The target is a CBM35 domain-containing protein from Kribbella, and the sequence used here may represent just one domain of it.

Target sequence: MSAVRVVAGLALQVFLHGWMNGSRHLYVADVGWANDYPVVRGSRVRTEAERGMLNNCRVRTGAAGASQGAVAAYIDFPDSWVQNSVYAPVAGSYTLYVGYANGTSTTGTHGVVVNGNNQGVVSYPLTGWDNWREASTSITLAAGWNTVRLTKGDSYTEVDYLESQ

The site is made mostly of loops, with a few strand residues. It includes target N55, N56 and R58, a loop carrying Y74, D76, F77, P78 and D79, and further patches at S105, T106, K152, S155 and Y156.

The binder is a nanobody (VHH) of 118 residues that meets this site with its three CDR loops and part of its framework. Numbering is sequential along each chain and follows no antibody scheme.

Starting design: QVQLVESGGGLVQAGGSLRLSCAASGSISSFDRMGWYRQAPGKQRDFLAVIDSDGGTYYADSVKGRFTISRDNAKNTAYLQMNSLKVEDTAVYYCAAARYGPDFSFYWGQGTQVTVSS

Modelled complex:
């Protein structure tokens, strides 16, 4: 549990006060802003995949155990993709986390495109349908808002959310 | 072995209509999604439309309102009704289909030529 006090300024940093290993700690981190919420480097920022932009794919509702009960599905044709806006308080390397289920018989993939640049793939080990797990890959983000697009890969894996950290 | 076979292409005057069909040959299994693409000479293959097994559809903006995708699940066949055709619709039209099973399968058709004359 963390409490954050934000002081407005041109080169703003915030002090994070929280608990770790039974004691209180003070942290200093750079602050950015996403839709009027402060965002601190090192925090995970979740964007629900079904709330992003969709191209040639659909939201499936009734996804038991998924965030908000809905997922992005049908990322299966050459031009299928889901794209979310992802905020980075500073430029650099981040970990993209993808909530997913893979009920096929093989490890799935999606392509990862950041700001129009191919950054490799994310891989999805088998989970069984509606058995939501998390996959990760490294991405490079610019400071501010970035587009992160998941494109067709080797499976019809369903996507619950995207987070960066 | 599954092959997708398009039919219904040909020459048509601008303003005219064509209906394309895409049928699976060989042992029939249901496709989860079927769709249409086209490729004009010297251009990339462009998405046009897709239809799910429950009838849900998605269209490229360039053809919305003029083209209609439909399917007959019993025949495992997709159709593309193309109305108000323009010379720029001239292309090879390809069927595509995805099948979900223990493994994922994706198929392209061989293509059918559509030529729209002015």
């Amino acid at each position: 549990m963390s409490a954050v006090r934000v002081v407005a300024g041109l080169a703003l940093q915030v002090f994070l006060h929280g608990w770790m290993n039974g004691s209180r700690h003070l942290y200093v981190a750079d602050v950015g802003w996403a839709n009027d919420y402060p965002v601190v480097r090192g925090s995970r920022v979740r964007t629900e995949a079904e709330r992003g932009m969709l191209n040639n794919c659909r939201v499936r509702t009734g996804a038991a155990g998924a965030s908000q009960g809905a997922v992005a599905a049908y990322i299966d044709f050459p031009d299928s993709w889901v794209q979310n806006s992802v905020y980075a308080p500073v430029a650099g390397s981040y970990t993209l986390y993808v909530g997913y289920a893979n009920g096929t018989s093989t490890t799935g993939t999606h392509g990862v495109v950041v700001n129009g640049n191919n950054q490799g793939v994310v891989s999805y080990p088998l989970t069984g349908w509606d058995n939501w797990r998390e996959a990760s890959t490294s991405i490079t983000l610019a400071a501010g808002w970035n587009t992160v697009r998941l494109t067709k890969g080797d499976s019809y894996t369903e996507v619950d959310y995207l987070e960066s950290q | 072995q599954v092959q997708l076979v398009e039919s219904g292409g040909g020459l048509v005057q601008a303003g005219g209509s064509l209906r394309l069909s895409c049928a699976a040959s060989g042992s029939i299994s249901s496709f989860d999604r079927m769709g249409w693409y086209r490729q004009a000479p010297g251009k990339q293959r462009d998405f046009l439309a897709v239809i799910d097994s429950d009838g849900g559809t998605y269209y490229a903006d360039s053809v919305k309102g003029r083209f209609t995708i439909s399917r007959d699940n019993a025949k495992n066949t997709a159709y593309l009704q193309m109305n108000s055709l323009k010379v720029e619709d001239t292309a090879v039209y390809y069927c595509a289909a995805a099948r979900y099973g223990p493994d994922f399968s994706f198929y392209w058709g061989q293509g059918t030529q559509v030529t729209v004359s002015s």

All structures and outcomes here come from computational prediction, and none has been tested experimentally. Each step makes substitutions in the baseline, meaning the best design so far, and is compared with it.

## Step 1: G56→V/Y58→P

Both substitutions lie in CDR2. Binder G56 only grazes target R58, while binder Y58 hydrogen bonds to target N55 and rests against N55 and N56.

Computed binding stays about level, and the baseline is kept. The valine also just grazes target R58, and the proline makes no lasting contact. The tyrosine's contacts seem dispensable, unless the valine offsets their loss.

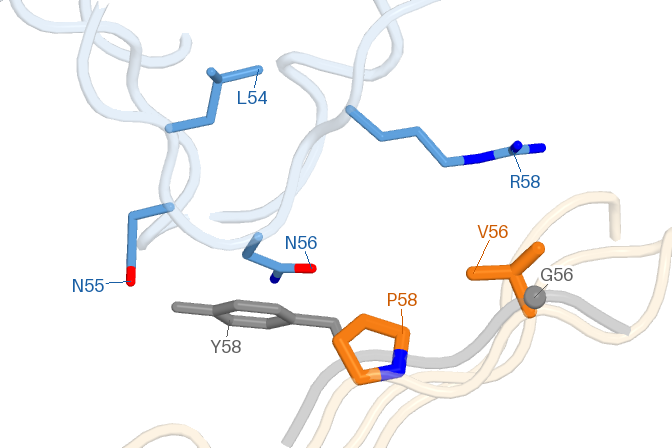
G56→V/Y58→P near target L54, N55, N56 and R58, with old side chains in gray, new ones in orange and target residues in blue. Dashes in these pictures mark polar contacts in a single prediction; the text goes by what most predictions agree on, which may be fewer bonds.

## Step 2: R33→N/G35→P

In CDR1, binder R33 forms a salt bridge with target D76, hydrogen bonds to N56 and the backbone of Y74, and lies against Y74, D76 and F77. Binder G35 brushes target F77.

The pair is predicted to weaken binding greatly and is dropped. No reliable bound arrangement emerges, so there are no new contacts to read. Asparagine lacks arginine's reach and charge, and proline may distort the backbone; either could be responsible.

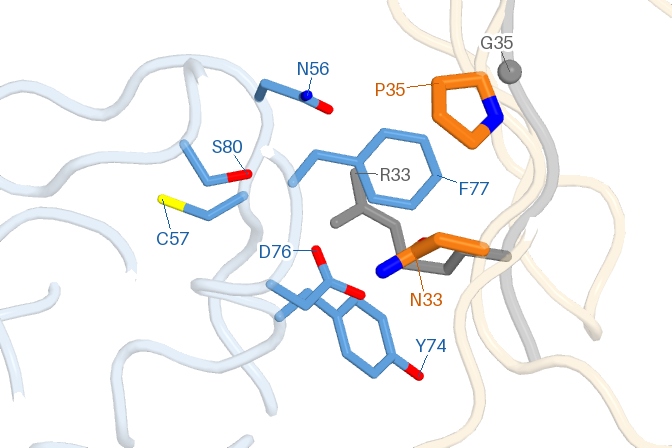
R33→N/G35→P overlaid on the baseline pose, with target N56, Y74, D76 and F77.

## Step 3: M34→I/D103→Q

Binder M34 in CDR1 has only a glancing contact with target F77. Binder D103 in CDR3 hydrogen bonds to target S105.

This variant is predicted to bind about as well as the baseline, which stays. The isoleucine remains marginal, and the glutamine trades the hydrogen bond for contact with target T106. One small contact may simply replace another.

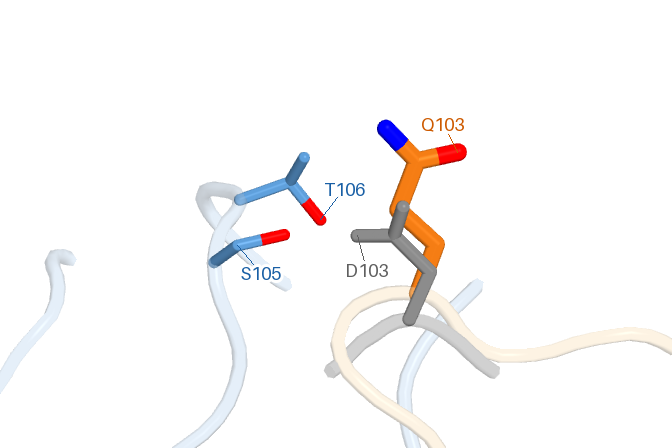
D103→Q beside target S105 and T106.

## Step 4: D103→Q

Here binder D103, the hydrogen bond partner of target S105, is changed alone.

Computed binding is essentially unchanged, and the substitution is not adopted. The glutamine only skims target S105 and T106, which suggests that the aspartate's charge and hydrogen bond add little.

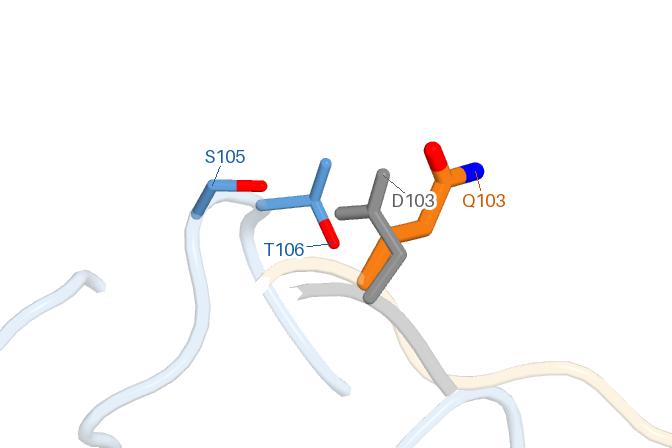
D103→Q alone, with target S105 and T106.

## Step 5: D52→L/T57→N/Y100→F

In CDR2, binder D52 forms a salt bridge with target R58 and touches Y74, while binder T57 has no consistent contact. In CDR3, binder Y100 hydrogen bonds to target D76 and lies against Y74, D76 and Y156.

Computed binding goes down sharply, so the baseline stands. The variant cannot be placed on the target with confidence. Leucine cannot make the salt bridge and phenylalanine lacks the hydrogen-bonding hydroxyl, so lost polar pairing is a plausible cause, but the three effects cannot be separated.

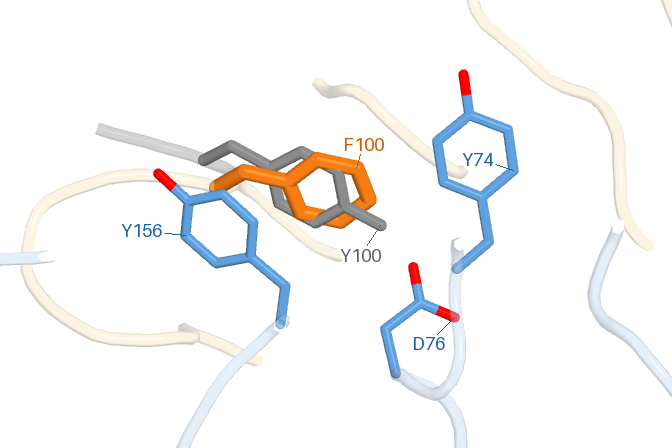
Y100→F overlaid on the baseline pose, with target Y74, D76 and Y156.

## Step 6: G101→F/F106→Q

Both positions are in CDR3. The backbone of binder G101 hydrogen bonds to target Y156, and binder F106 sits against target F77 and P78.

The variant is predicted to bind far worse and is discarded. Its position on the target is uncertain. A bulky ring in place of glycine may disturb the loop's shape, and polar glutamine may be a poor partner for the nonpolar rings of target F77 and P78.

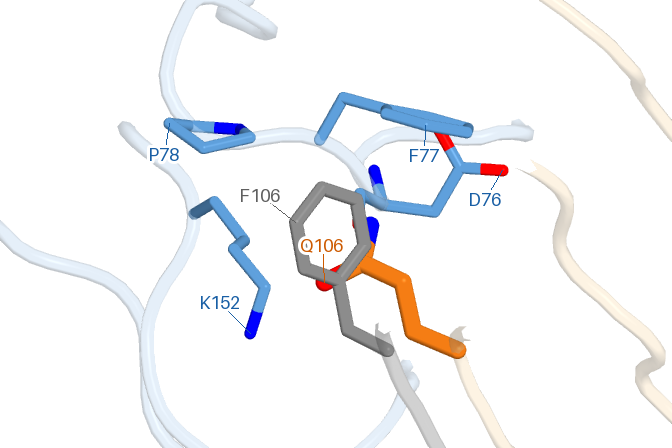
F106→Q with target D76, F77, P78 and K152.

## Step 7: Y58→N

Binder Y58, which covers target N55 and N56 and hydrogen bonds to N55, becomes a smaller polar residue.

Predicted binding hardly moves, and the baseline keeps its tyrosine. The asparagine retains only a faint contact with target N56. Together with step 1, this suggests that a side chain can look well engaged and still contribute little.

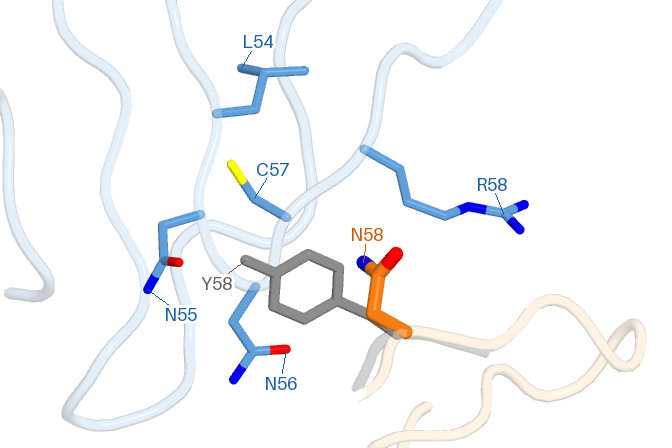
Y58→N beside the target stretch from L54 to R58.

## Step 8: D52→E

Binder D52 pairs with target R58 and touches Y74. Glutamate keeps the charge and adds one methylene group.

The substitution is predicted to weaken binding and is rejected. Both the salt bridge and the contact with target Y74 remain, so the contacts do not explain the loss. Perhaps the longer chain must adopt a less favorable shape to reach the same partner.

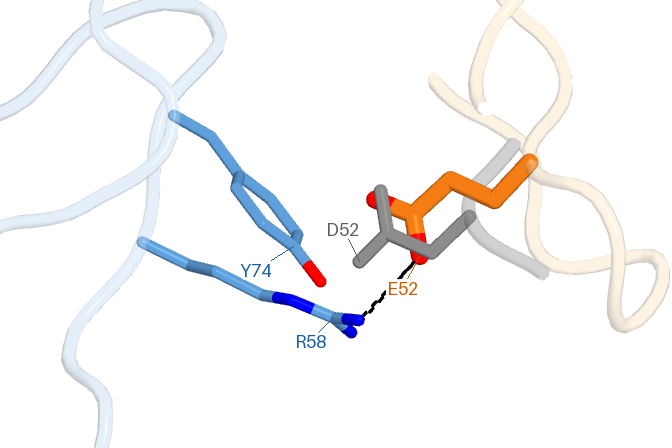
D52→E with target R58 and Y74.

## Step 9: R33→Q/G101→A

Binder R33 engages target N56, Y74, D76 and F77, and binder G101 bonds through its backbone to target Y156.

Computed binding falls steeply, and neither substitution is kept. No dependable complex is predicted. Glutamine cannot form the salt bridge to target D76, and alanine restricts a backbone that glycine leaves flexible. Either change, or both, could account for the result.

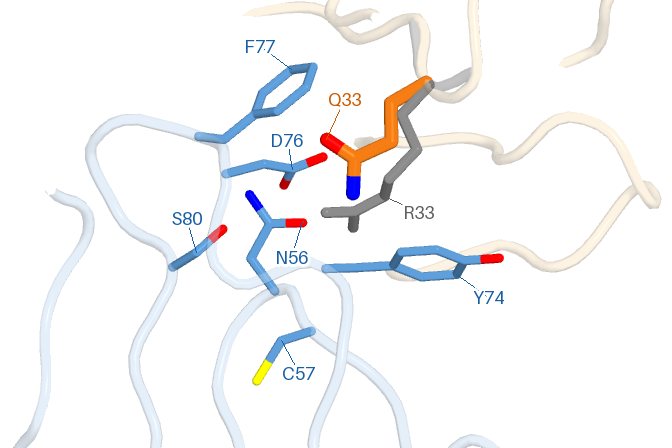
R33→Q overlaid on the baseline pose, with target N56, Y74, D76 and F77.

## Step 10: G56→S/F106→H

Binder G56 lies just within reach of target R58, and binder F106 rests on target F77 and P78.

This design is predicted to bind worse, leaving the baseline in place. The serine still only grazes target R58, while the histidine keeps F77 but loses P78. Elsewhere, binder Y37 gains a hydrogen bond to target N56, binder Y58 and G101 lose theirs to target N55 and Y156, and binder F104 leaves target K152. A smaller, more polar ring at binder position 106 is a plausible cause, though it is not tested alone.

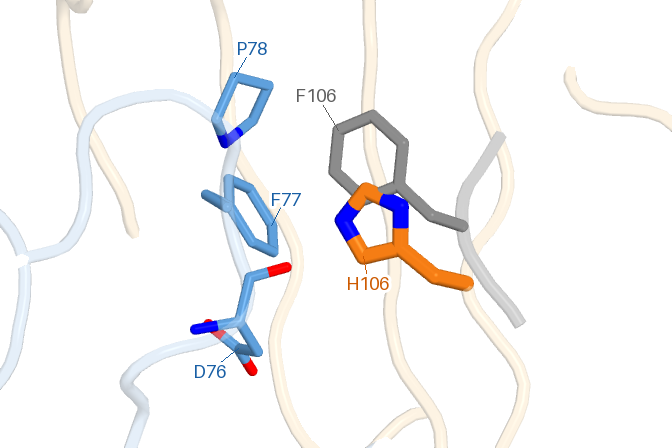
F106→H with target D76, F77 and P78.

## Step 11: G56→K

Binder G56, in marginal contact with target R58, receives a long, positively charged side chain.

No clear change in binding is predicted, and the baseline holds. The lysine lies along target R58, bringing two positive charges close, and binder G101 loses its hydrogen bond to target Y156. Added packing and repulsion may roughly cancel.

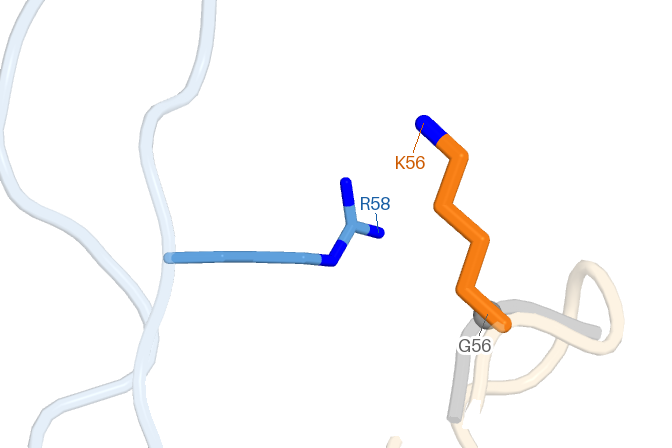
G56→K beside target R58.

## Step 12: G56→I

The same binder glycine, at the fringe of target R58, now becomes a branched hydrophobic residue.

Isoleucine is predicted to strengthen binding, and this design becomes the baseline. Binder I56 packs against target R58, while binder R33 loses its packing with target D76 but keeps the salt bridge. The likely gain is nonpolar contact with the arginine without lysine's repulsion. Valine and serine, each tried with a second substitution, appear too short to make that contact fully.

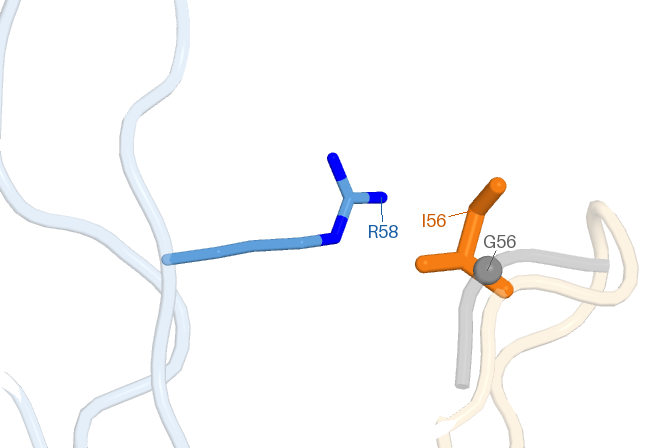
G56→I beside target R58.

## Step 13: Y100→R/F104→Y

In CDR3, binder Y100 contacts target Y74, D76 and Y156, with a hydrogen bond to D76. Binder F104 lies against target D76, K152, S155 and Y156.

Computed binding goes up, and both substitutions join I56 in the baseline. Binder R100 keeps the same neighbors and forms a salt bridge with target D76. Binder Y104 preserves the ring's contacts and adds a hydrogen bond to the backbone of that aspartate. These gains seem to outweigh the loss of binder Y37's contact with target P78 and binder G101's bond to target Y156, although the share of each substitution is unknown.

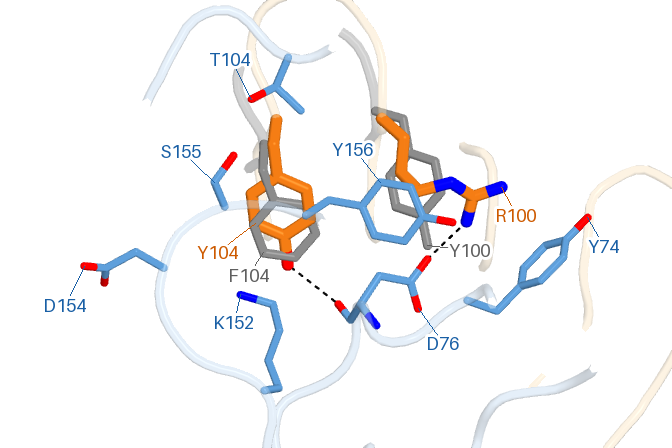
Y100→R/F104→Y with target Y74, D76, K152, S155 and Y156.

## Step 14: S30→I/A98→F/D103→Q

Binder S30 in CDR1 makes no persistent contact. In CDR3, binder A98 touches target F77, and binder D103 hydrogen bonds to target S105.

The design is predicted to bind better, and all three substitutions are carried forward. Binder F98 spans target D76, F77 and Y156, whereas binder I30 stays unengaged and Q103 only brushes target S105 and Y156. Binder R33 regains its packing on target D76, and binder G101 its bond to target Y156. Binder R100 gives up target Y74 and D76, including the salt bridge.

The new ring may fill space that alanine leaves empty. That reading fits the neutral result for D103→Q in step 4, but no variant isolates A98→F.

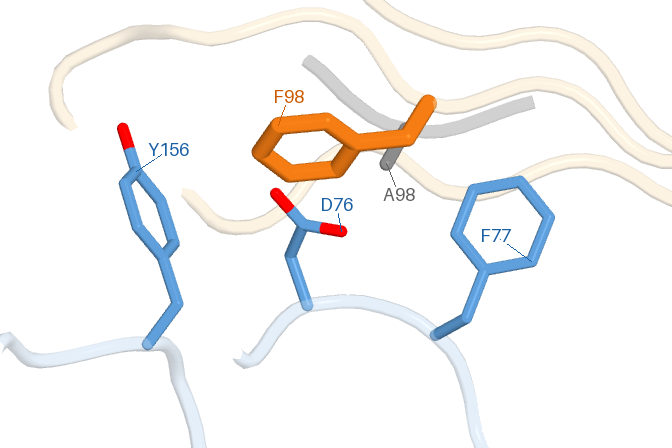
A98→F with target D76, F77 and Y156.

## Step 15: R33→Q

Binder R33 is now changed alone. In the baseline it forms a salt bridge with target D76, hydrogen bonds to N56 and the Y74 backbone, and packs against Y74, D76 and F77.

A large drop in computed binding follows, so arginine stays. The variant has no trustworthy bound pose. Glutamine probably lacks the length and charge to hold this network together, which also fits steps 2 and 9.

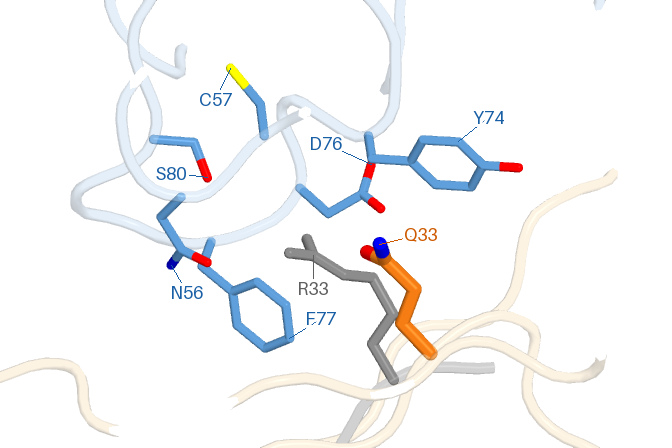
R33→Q with target N56, Y74, D76 and F77.

## The resulting design

The best design is the baseline from step 14, carrying S30→I/G56→I/A98→F/Y100→R/D103→Q/F104→Y. It is predicted to bind far better than the starting design, with a confidently modelled interface.

Final sequence: QVQLVESGGGLVQAGGSLRLSCAASGSISIFDRMGWYRQAPGKQRDFLAVIDSDGITYYADSVKGRFTISRDNAKNTAYLQMNSLKVEDTAVYYCAAFRRGPQYSFYWGQGTQVTVSS

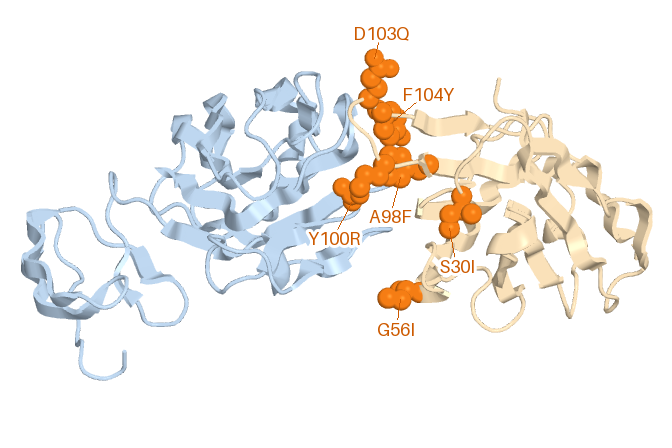
The final complex, with the target in pale blue, the binder in pale orange and side chains that differ from the start as orange spheres.

## What this target wants

The predictions favor polar partners for target D76 and nonpolar surface around target F77. The clearest requirement is arginine at binder position 33. Binder F98, F106, V50 and framework Y37 surround target F77, while binder Y104 bonds to the backbone of target D76. Support for binder F98, R100 and Y104 comes only from combined substitutions, and R100 ends up touching only target Y156.

At target R58, the predictions favor a short acid at binder position 52 and a sizeable, uncharged hydrophobic residue such as isoleucine at 56. Binder G101 and P102 supply backbone hydrogen bonds to target Y156 and S105, and binder positions 58 and 103 tolerate the replacements tried.

The predictions argue against replacing binder R33 with a neutral amide or lengthening D52 to glutamate. With less certainty, because these changes come in combinations, they also disfavor removing the charge at 52, placing proline at 35, adding a side chain at 101 and making 106 more polar.